Interviewer: The target is an HTH arsR-type domain-containing protein from the Parcubacteria group: MRFDSPEADLIFTALGNKTRRRILQRLSQKPARSISELARAFGISNTAASNQIKILEQAELVIRSQRGKYNHVILAPERTLEILLAIASQFS

The starting binder is an antibody Fv: VH: DVQLKQSGPGLVQPSQSLSITCTVSGFSGTSYYDHWVRQSPGKGLEWLGVIFATGVTNYNAAFISRLTISKDNSKSQVFFKMNSLQANDTGIYYCGRNDYRGGMSYWGQGTSVTVSS VL: DIQMTQTTSSLSASLGDRVTISCRASQDINLLLNWYQQKPDGTVKLLIYYAANLQSGVPSRFSGSGSGTDYSLTISNLEQEDIATYFCQQLFSRTRTFGGGTKLEIK

The two are predicted to dock like this:
């Protein structure tokens, strides 16, 4: 990832919001079964939660996984590791 | 049509180095990771490491002292080098590419490596 | 490292059968599990990613399920081309690990 690229803009936009960072931290513990579960957990509307998840998906930080009647939200593990290592390499 | 084409020697002397080149064609994504995996009769499938599009690497700790993964984006090539091979390094070595979803969606044909005594 | 266990190393079934292959992780891996098919000629392809998502181009008779430490691959309506060894892989930890494989044969 180049820091001056459109890809980097999506990633830093996604990470530049407190609610989205808290959603990612929650997802690092376990997947959410639905956007509604996240909406309840964070005290926001389903529409607001859906918008936050769309932003996270555009940055490829989360994945949607349909399992029966539920469409899970899952943290994308390789993407988060890639970002961490890329940032560290810029300062070493 | 995405293809990963592997080249490299099939027979290696003990204590020598193994080098494999994986050439990728037909891929049009920007978020991708190139993995190396080997398969041996005694240990099955083992993940060896990954190189990200940026050139940053993550290695299996058991191999980090003798493994180097690198790439040349201008040639769409990924390079695998492992030093100090012994008999138990005999196996089939694969390169693979995935997008951000974390699955190796595309696999090379495999390079059969025999470390003779 | 996270250990991935496929207790059934070999399995025989008839054409048309429904087959379930199991995979157990040594700790909760949060749906971060993939399934791969390796044909007898050595070619490998991804079937299922993140426990239940079908990879593009994979027949719908393949499905994945499970959560926590216990996961399954199901093949409905078994076909001759499904003769292969099936591997699970966890992606929860930095070091990815594979199960030992389950070889599927047609009676």
């Amino acid at each position: 990832m180049r820091f001056d690229s459109p890809e980097a803009d999506l990633i830093f936009t996604a990470l530049g919001n407190k609610t989205r960072r808290r959603i990612l931290q929650r997802l690092s513990q376990k997947p959410a079964r639905s956007i509604s579960e996240l909406a309840r957990a964070f005290g926001i509307s389903n529409t607001a939660a859906s918008n936050q998840i769309k932003i996270l998906e555009q940055a490829e930080l989360v994945i949607r996984s349909q399992r029966g009647k539920y469409n899970h939200v899952i943290l994308a593990p390789e993407r988060t590791l890639e970002i961490l290592l890329a940032i560290a390499s810029q300062f070493s | 049509d995405v293809q990963l084409k592997q080249s490299g020697p099939g027979l290696v002397q003990p204590s020598q180095s193994l080098s494999i080149t994986c050439t990728v064609s037909g891929f049009s994504g920007t978020s991708y990771y190139d993995h190396w995996v080997r398969q041996s009769p005694g240990k099955g499938l083992e993940w060896l490491g990954v190189i990200f599009a940026t050139g940053v690497t993550n290695y299996n700790a058991a191999f980090i002292s003798r493994l180097t993964i690198s790439k040349d984006n201008s040639k769409s090539q990924v390079f695998f080098k492992m030093n100090s091979l012994q008999a138990n390094d005999t196996g089939i070595y694969y390169c693979g590419r995935n997008d951000y979803r974390g699955g190796m969606s595309y696999w090379g044909q495999g390079t059969s490596v025999t470390v003779s005594s | 490292d996270i250990q991935m266990t496929q207790t059934t190393s070999s399995l025989s079934a008839s054409l048309g059968d429904r087959v379930t292959i199991s995979c157990r992780a040594s700790q909760d891996i949060n749906l971060l599990l993939n399934w791969y098919q390796q044909k007898p000629d050595g070619t490998v392809k991804l079937l299922i990613y993140y426990a239940a998502n079908l990879q593009s181009g994979v027949p719908s008779r393949f499905s994945g399920s499970g959560s926590g430490t216990d996961y399954s691959l199901t093949i409905s309506n078994l076909e001759q081309e499904d003769i292969a060894t099936y591997f699970c892989q966890q992606l929860f930890s930095r070091t990815r690990t594979f199960g030992g494989g389950t070889k599927l044969e047609i009676k």

Where do they meet?

Designer: The heavy chain (H:) lies along a target helix bearing Glu78, Leu81, Glu82 and Leu85, and reaches Glu60. The light chain (L:) covers Pro31 and the strands carrying Ile63, Ser65, Arg67, His72 and Ile74. Numbering is sequential along each chain, and residues without a prefix are the target's. All structures and binding outcomes here are computed, not measured.

Interviewer: What does H:R101L + L:N30Y do?

Designer: Predicted affinity falls relative to the parent sequence, here the starting design. H:Arg101 in CDR-H3 rests against Ile63, while L:Asn30 in CDR-L1 touches Pro31 and hydrogen-bonds to the Gln29 backbone. The variant has no reliable placement, and either mutation could be responsible.

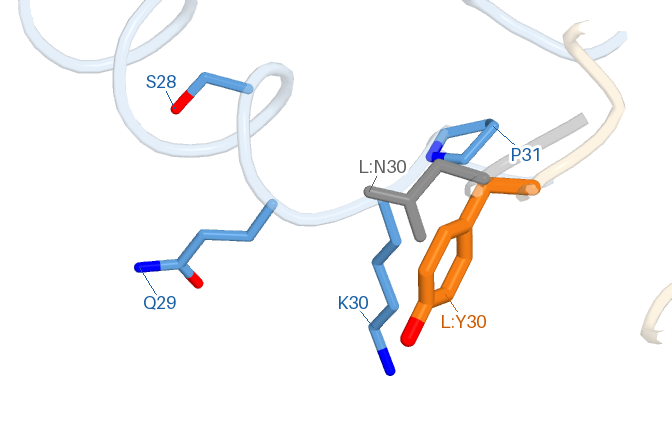
L:N30Y beside the target's Gln29 and Pro31, with the old side chain gray, the new one orange and target residues blue. Throughout, dashed lines are the polar contacts of just the one model drawn; the text counts only contacts that most of the models share.

Interviewer: And H:T30R + L:R94W?

Designer: It ranks about the same, so the parent sequence stays. In CDR-H1, H:Thr30 only grazes Glu7; arginine forms a salt bridge with Glu60 but sits near Arg79, whose like charge may offset the benefit. Tryptophan in CDR-L3 meets Leu81 just as L:Arg94 does.

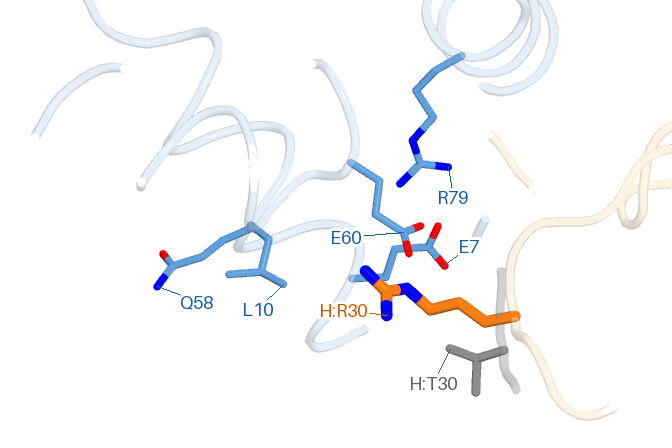
H:T30R with the target's Glu7, Glu60 and Arg79.

Interviewer: How about H:Y33N + H:Y100R?

Designer: Predicted affinity is essentially unchanged, and neither mutation is kept. H:Tyr33 lies against Glu78 and Glu82, hydrogen-bonding to the latter; asparagine offers just a hydrogen bond to Glu78. H:Tyr100 gives up its contact with Glu60 and Ile63 for a salt bridge to Glu60. The new polar bonds may roughly repay the lost aromatic surface.

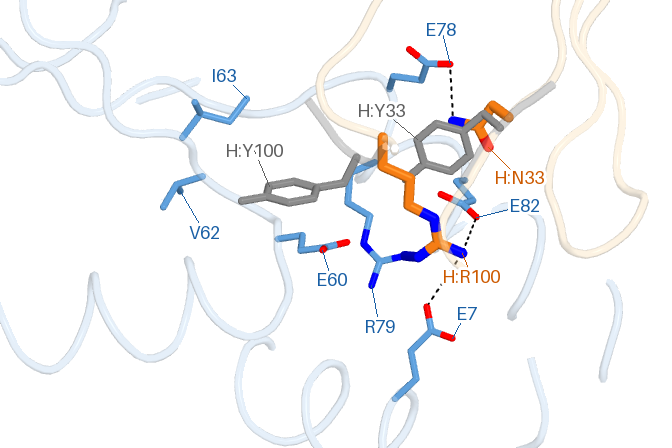
H:Y33N + H:Y100R among the target's Glu60, Ile63, Glu78 and Glu82.

Interviewer: What happens with H:S31W + L:L31I?

Designer: Computed binding goes down sharply. H:Ser31 hydrogen-bonds to Glu7 and Glu60, and L:Leu31 nestles among Pro31, Arg67, His72 and Ile74. A bulky indole or a differently branched side chain might disturb these spots, but the variant's position is too uncertain to tell.

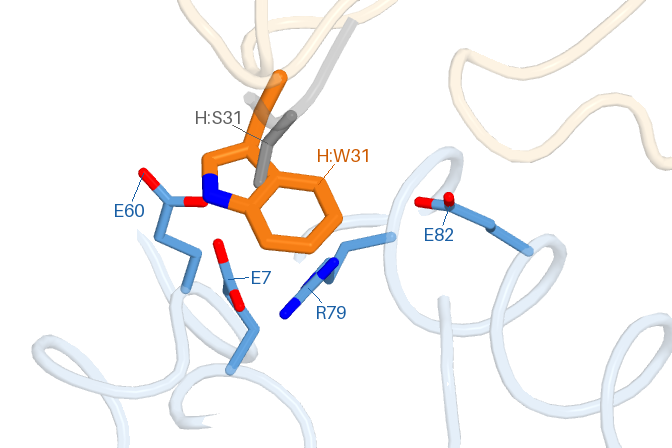
H:S31W near the target's Glu7 and Glu60.

Interviewer: And L:L31F + L:L91M?

Designer: The ranking hardly moves, and the parent sequence stands. Phenylalanine retains only Pro31 from leucine's neighbours. In CDR-L3, methionine settles against Glu78, where L:Leu91 just brushes Pro77 and Glu78. One change may compensate for the other.

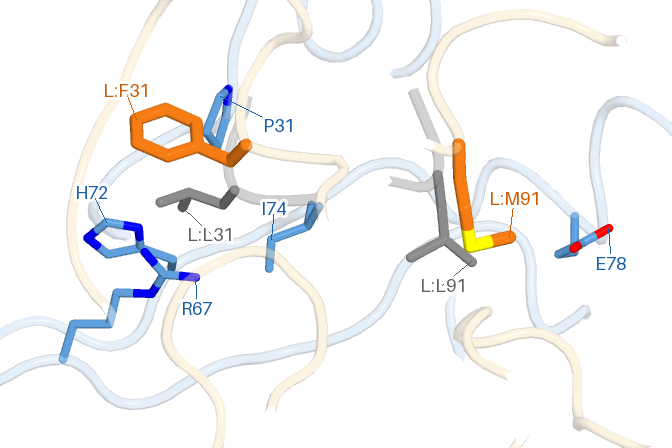
L:L31F + L:L91M with the target's Pro31, Arg67, His72, Ile74 and Glu78.

Interviewer: What about H:R101L + L:R96K?

Designer: It is predicted to bind far more weakly, with no dependable pose. L:Arg96 in CDR-L3 makes a salt bridge with Glu78; lysine keeps the charge but has less reach and different hydrogen-bonding geometry. However, H:R101L, beside Ile63, now appears in two weaker variants, so the lysine cannot be singled out.

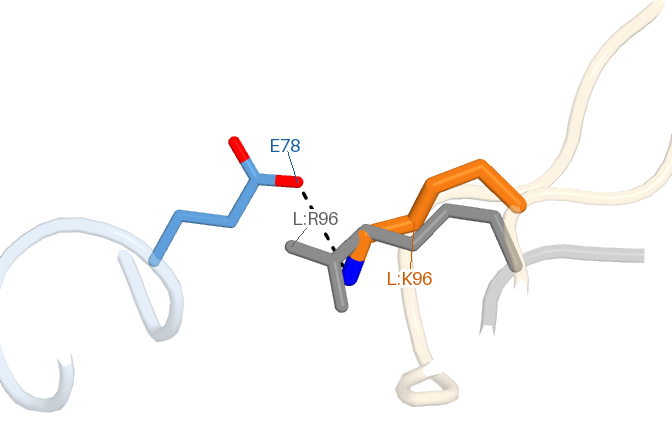
L:R96K next to the target's Glu78.

Interviewer: What does H:Y100L do alone?

Designer: This variant ranks worse and cannot be placed with confidence. H:Tyr100 spans Glu60 and Ile63. Leucine has neither its broad ring nor the charge arginine offered Glu60, which suggests that hydrophobicity alone is insufficient here.

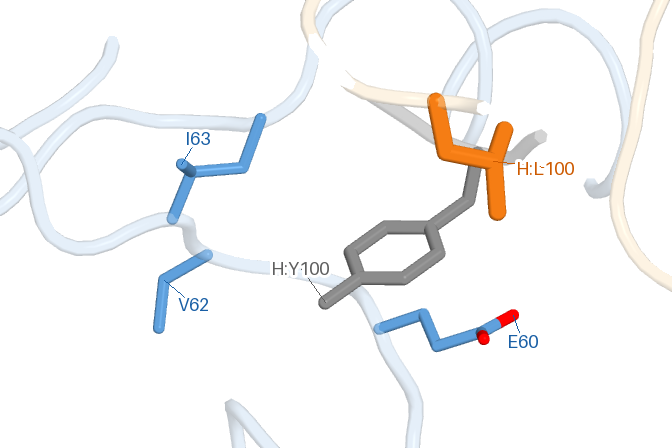
H:Y100L by the target's Glu60, Val62 and Ile63.

Interviewer: And L:L31F + L:Y50R?

Designer: Predicted affinity is much lower. L:Tyr50 in CDR-L2 covers Ile63 and Pro77, with a backbone hydrogen bond to Ser65. No trustworthy pose emerges, but L:L31F was tolerated in another pairing, so suspicion falls on putting a charge against this nonpolar patch.

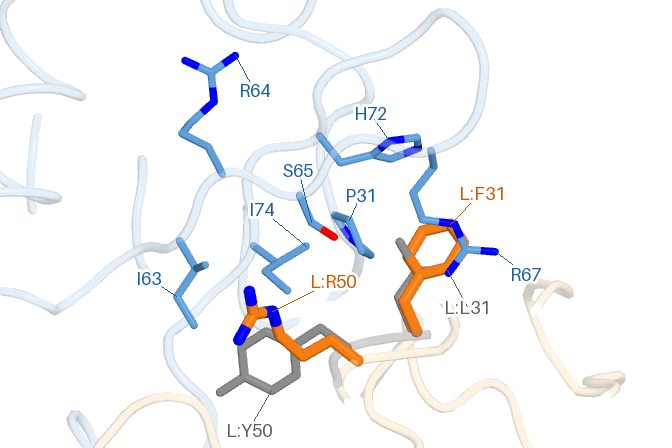
L:L31F + L:Y50R with the target's Pro31, Ile63, Ser65 and Arg67.

Interviewer: How does H:M104I + L:L31E fare?

Designer: Predicted affinity rises, and this becomes the parent sequence. L:Glu31 exchanges leucine's nonpolar contacts for a salt bridge with Arg67, although L:Gly66 loses its backbone hydrogen bond to that arginine. Neither residue at H:104 in CDR-H3 steadily touches the target. The charge pair is the likelier explanation, but an indirect contribution from isoleucine remains possible.

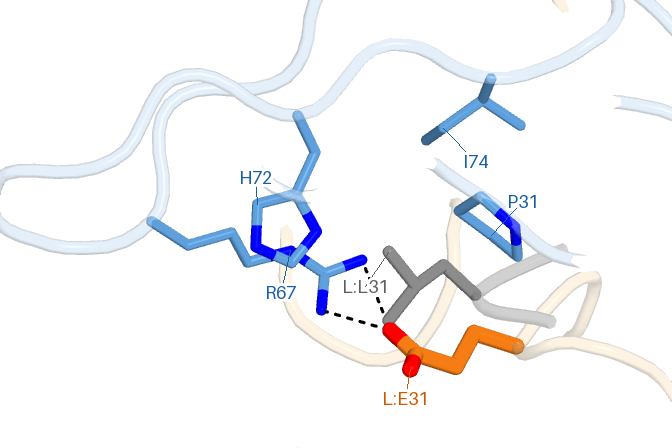
L:L31E amid the target's Pro31, Arg67, His72 and Ile74.

Interviewer: What about L:F92L + L:R96Y?

Designer: That ranks far worse, and the binder finds no convincing position. Replacing L:Arg96 removes its salt bridge with Glu78. L:Phe92, also in CDR-L3, has no lasting target contact, though it might support the loop's shape.

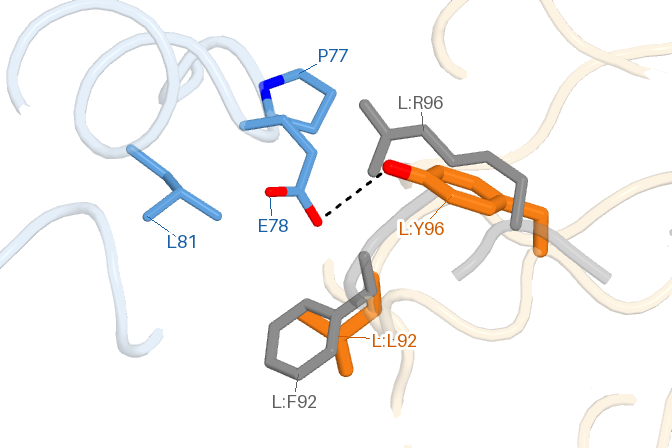
L:F92L + L:R96Y near the target's Pro77, Glu78 and Leu81.

Interviewer: And L:L32A + L:R96Y?

Designer: This one is predicted to bind more tightly and becomes the parent sequence. L:Tyr96 leans against Glu78 in place of the salt bridge, and H:His35 gains a hydrogen bond to that glutamate. L:Ala32 in CDR-L1 still touches Pro77, as leucine did, while L:Glu31 adds contact with Pro31 and a hydrogen bond to His72. The same tyrosine thus has opposite outcomes with different partners. Perhaps the smaller alanine lets the interface resettle, or L:F92L was the earlier problem.

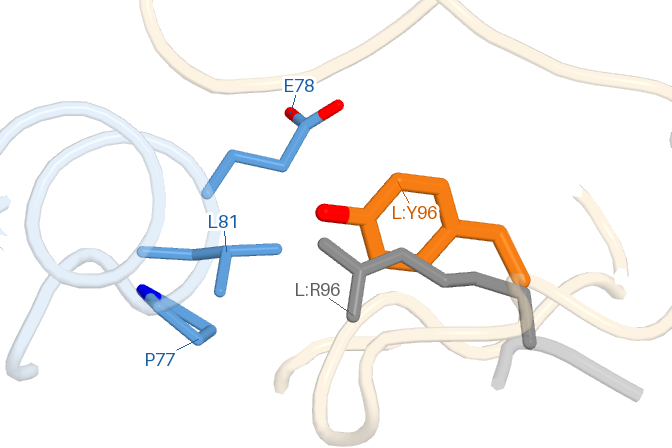
L:R96Y with the target's Pro77, Glu78 and Leu81.

Interviewer: What does H:N98K do?

Designer: Computed binding goes up, and the mutation joins the parent sequence. In CDR-H3, H:Asn98 hydrogen-bonds to Glu78; lysine lies along it and forms a salt bridge, plausibly supplying the countercharge that left with L:Arg96. H:Phe52 also reaches Glu78, and H:Ala53 and H:Thr54 gain backbone hydrogen bonds to Glu82, though L:Ala32 loses Pro77.

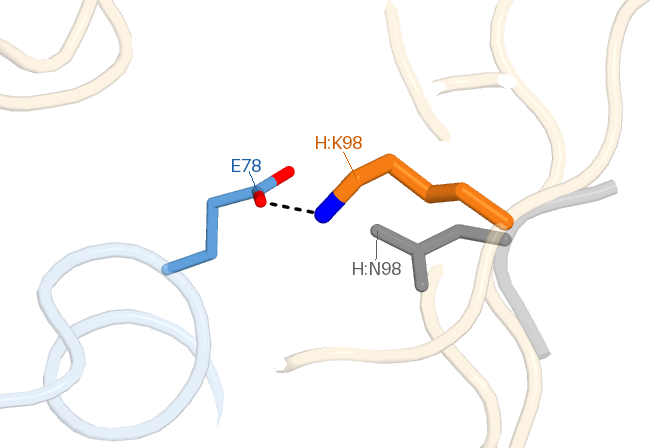
H:N98K beside the target's Glu78.

Interviewer: And H:T54N?

Designer: The variant is predicted to bind more weakly. H:Thr54 in CDR-H2 touches Met1, Glu82 and Ala86, hydrogen-bonding to Glu82 through both backbone and side chain. Asparagine keeps only Met1, and the neighbouring H:Ala53 loses its bond to Glu82. Threonine's compact pairing of hydroxyl and methyl seems to suit this stretch of helix.

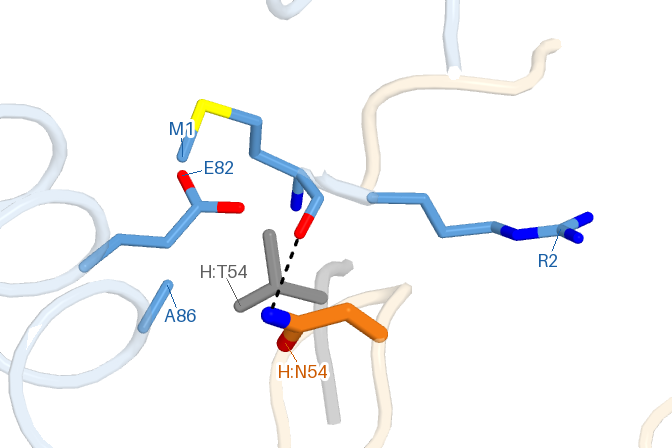
H:T54N with the target's Met1, Glu82 and Ala86.

Interviewer: What about L:E31K?

Designer: Predicted affinity falls steeply. L:Glu31 touches Pro31 and Ile74, pairs with Arg67 and hydrogen-bonds to His72. The variant has no credible pose of its own, but lysine would bring a positive charge toward Arg67. Repulsion would fit with uncharged leucine and phenylalanine being tolerated here.

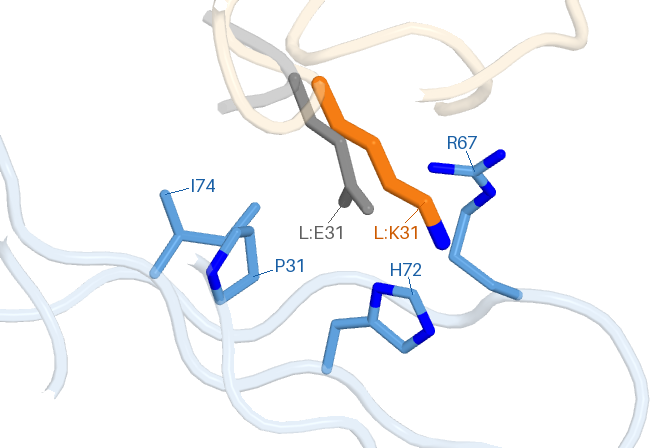
L:E31K, laid onto the parent sequence's pose, with the target's Pro31, Arg67, His72 and Ile74.

Interviewer: And L:Y96G?

Designer: Computed binding goes down a long way, leaving the pose unresolved. Glycine removes the ring that rests against Glu78, probably opening a gap and loosening CDR-L3.

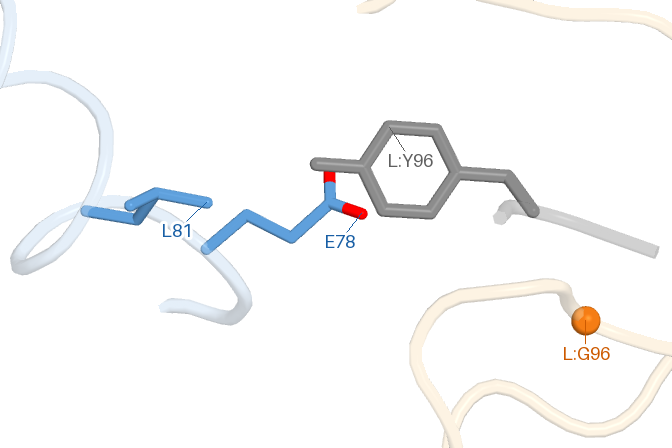
L:Y96G near the target's Glu78 and Leu81.

Interviewer: Which design comes out best overall?

Designer: The one carrying H:N98K + H:M104I + L:L31E + L:L32A + L:R96Y. It ranks far better than the start, with a confidently predicted interface: VH: DVQLKQSGPGLVQPSQSLSITCTVSGFSGTSYYDHWVRQSPGKGLEWLGVIFATGVTNYNAAFISRLTISKDNSKSQVFFKMNSLQANDTGIYYCGRKDYRGGISYWGQGTSVTVSS VL: DIQMTQTTSSLSASLGDRVTISCRASQDINEALNWYQQKPDGTVKLLIYYAANLQSGVPSRFSGSGSGTDYSLTISNLEQEDIATYFCQQLFSRTYTFGGGTKLEIK

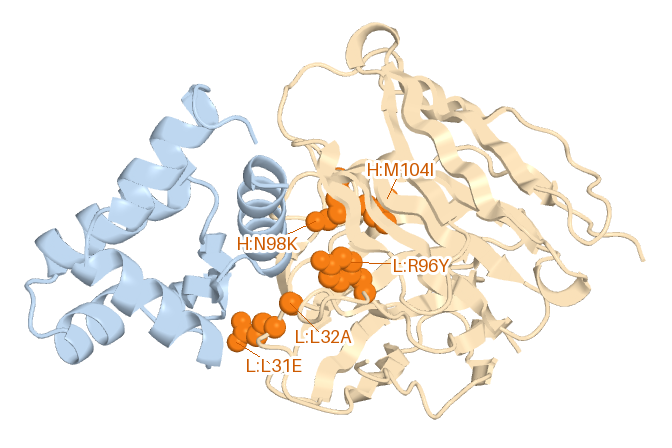
The whole final complex, with the target pale blue, the binder pale orange and side chains that differ from the start as orange spheres.

Interviewer: So what does this target want from a binder?

Designer: The predictions favor complementary charges at two places: glutamate at L:31 facing Arg67, and lysine at H:98 facing Glu78. Around Glu78 they favor enclosure by H:Tyr33, H:His35, H:Phe52 and L:Tyr96, with that last tyrosine succeeding alongside alanine at L:32. Glu82 suits the hydrogen bonds of H:Tyr33, H:Thr54 and the CDR-H2 backbone. Broad rings at H:100 and L:50 cover the surface around Ile63.

They disfavor lysine at L:31, glycine at L:96, leucine at H:100 and asparagine at H:54. H:R101L, H:S31W and L:Y50R are suspect too, though they appear only in pairs. An extra salt bridge is no guarantee: those to Glu60 come with no net predicted gain, so a charge has to be weighed against its neighbours and the contacts it replaces.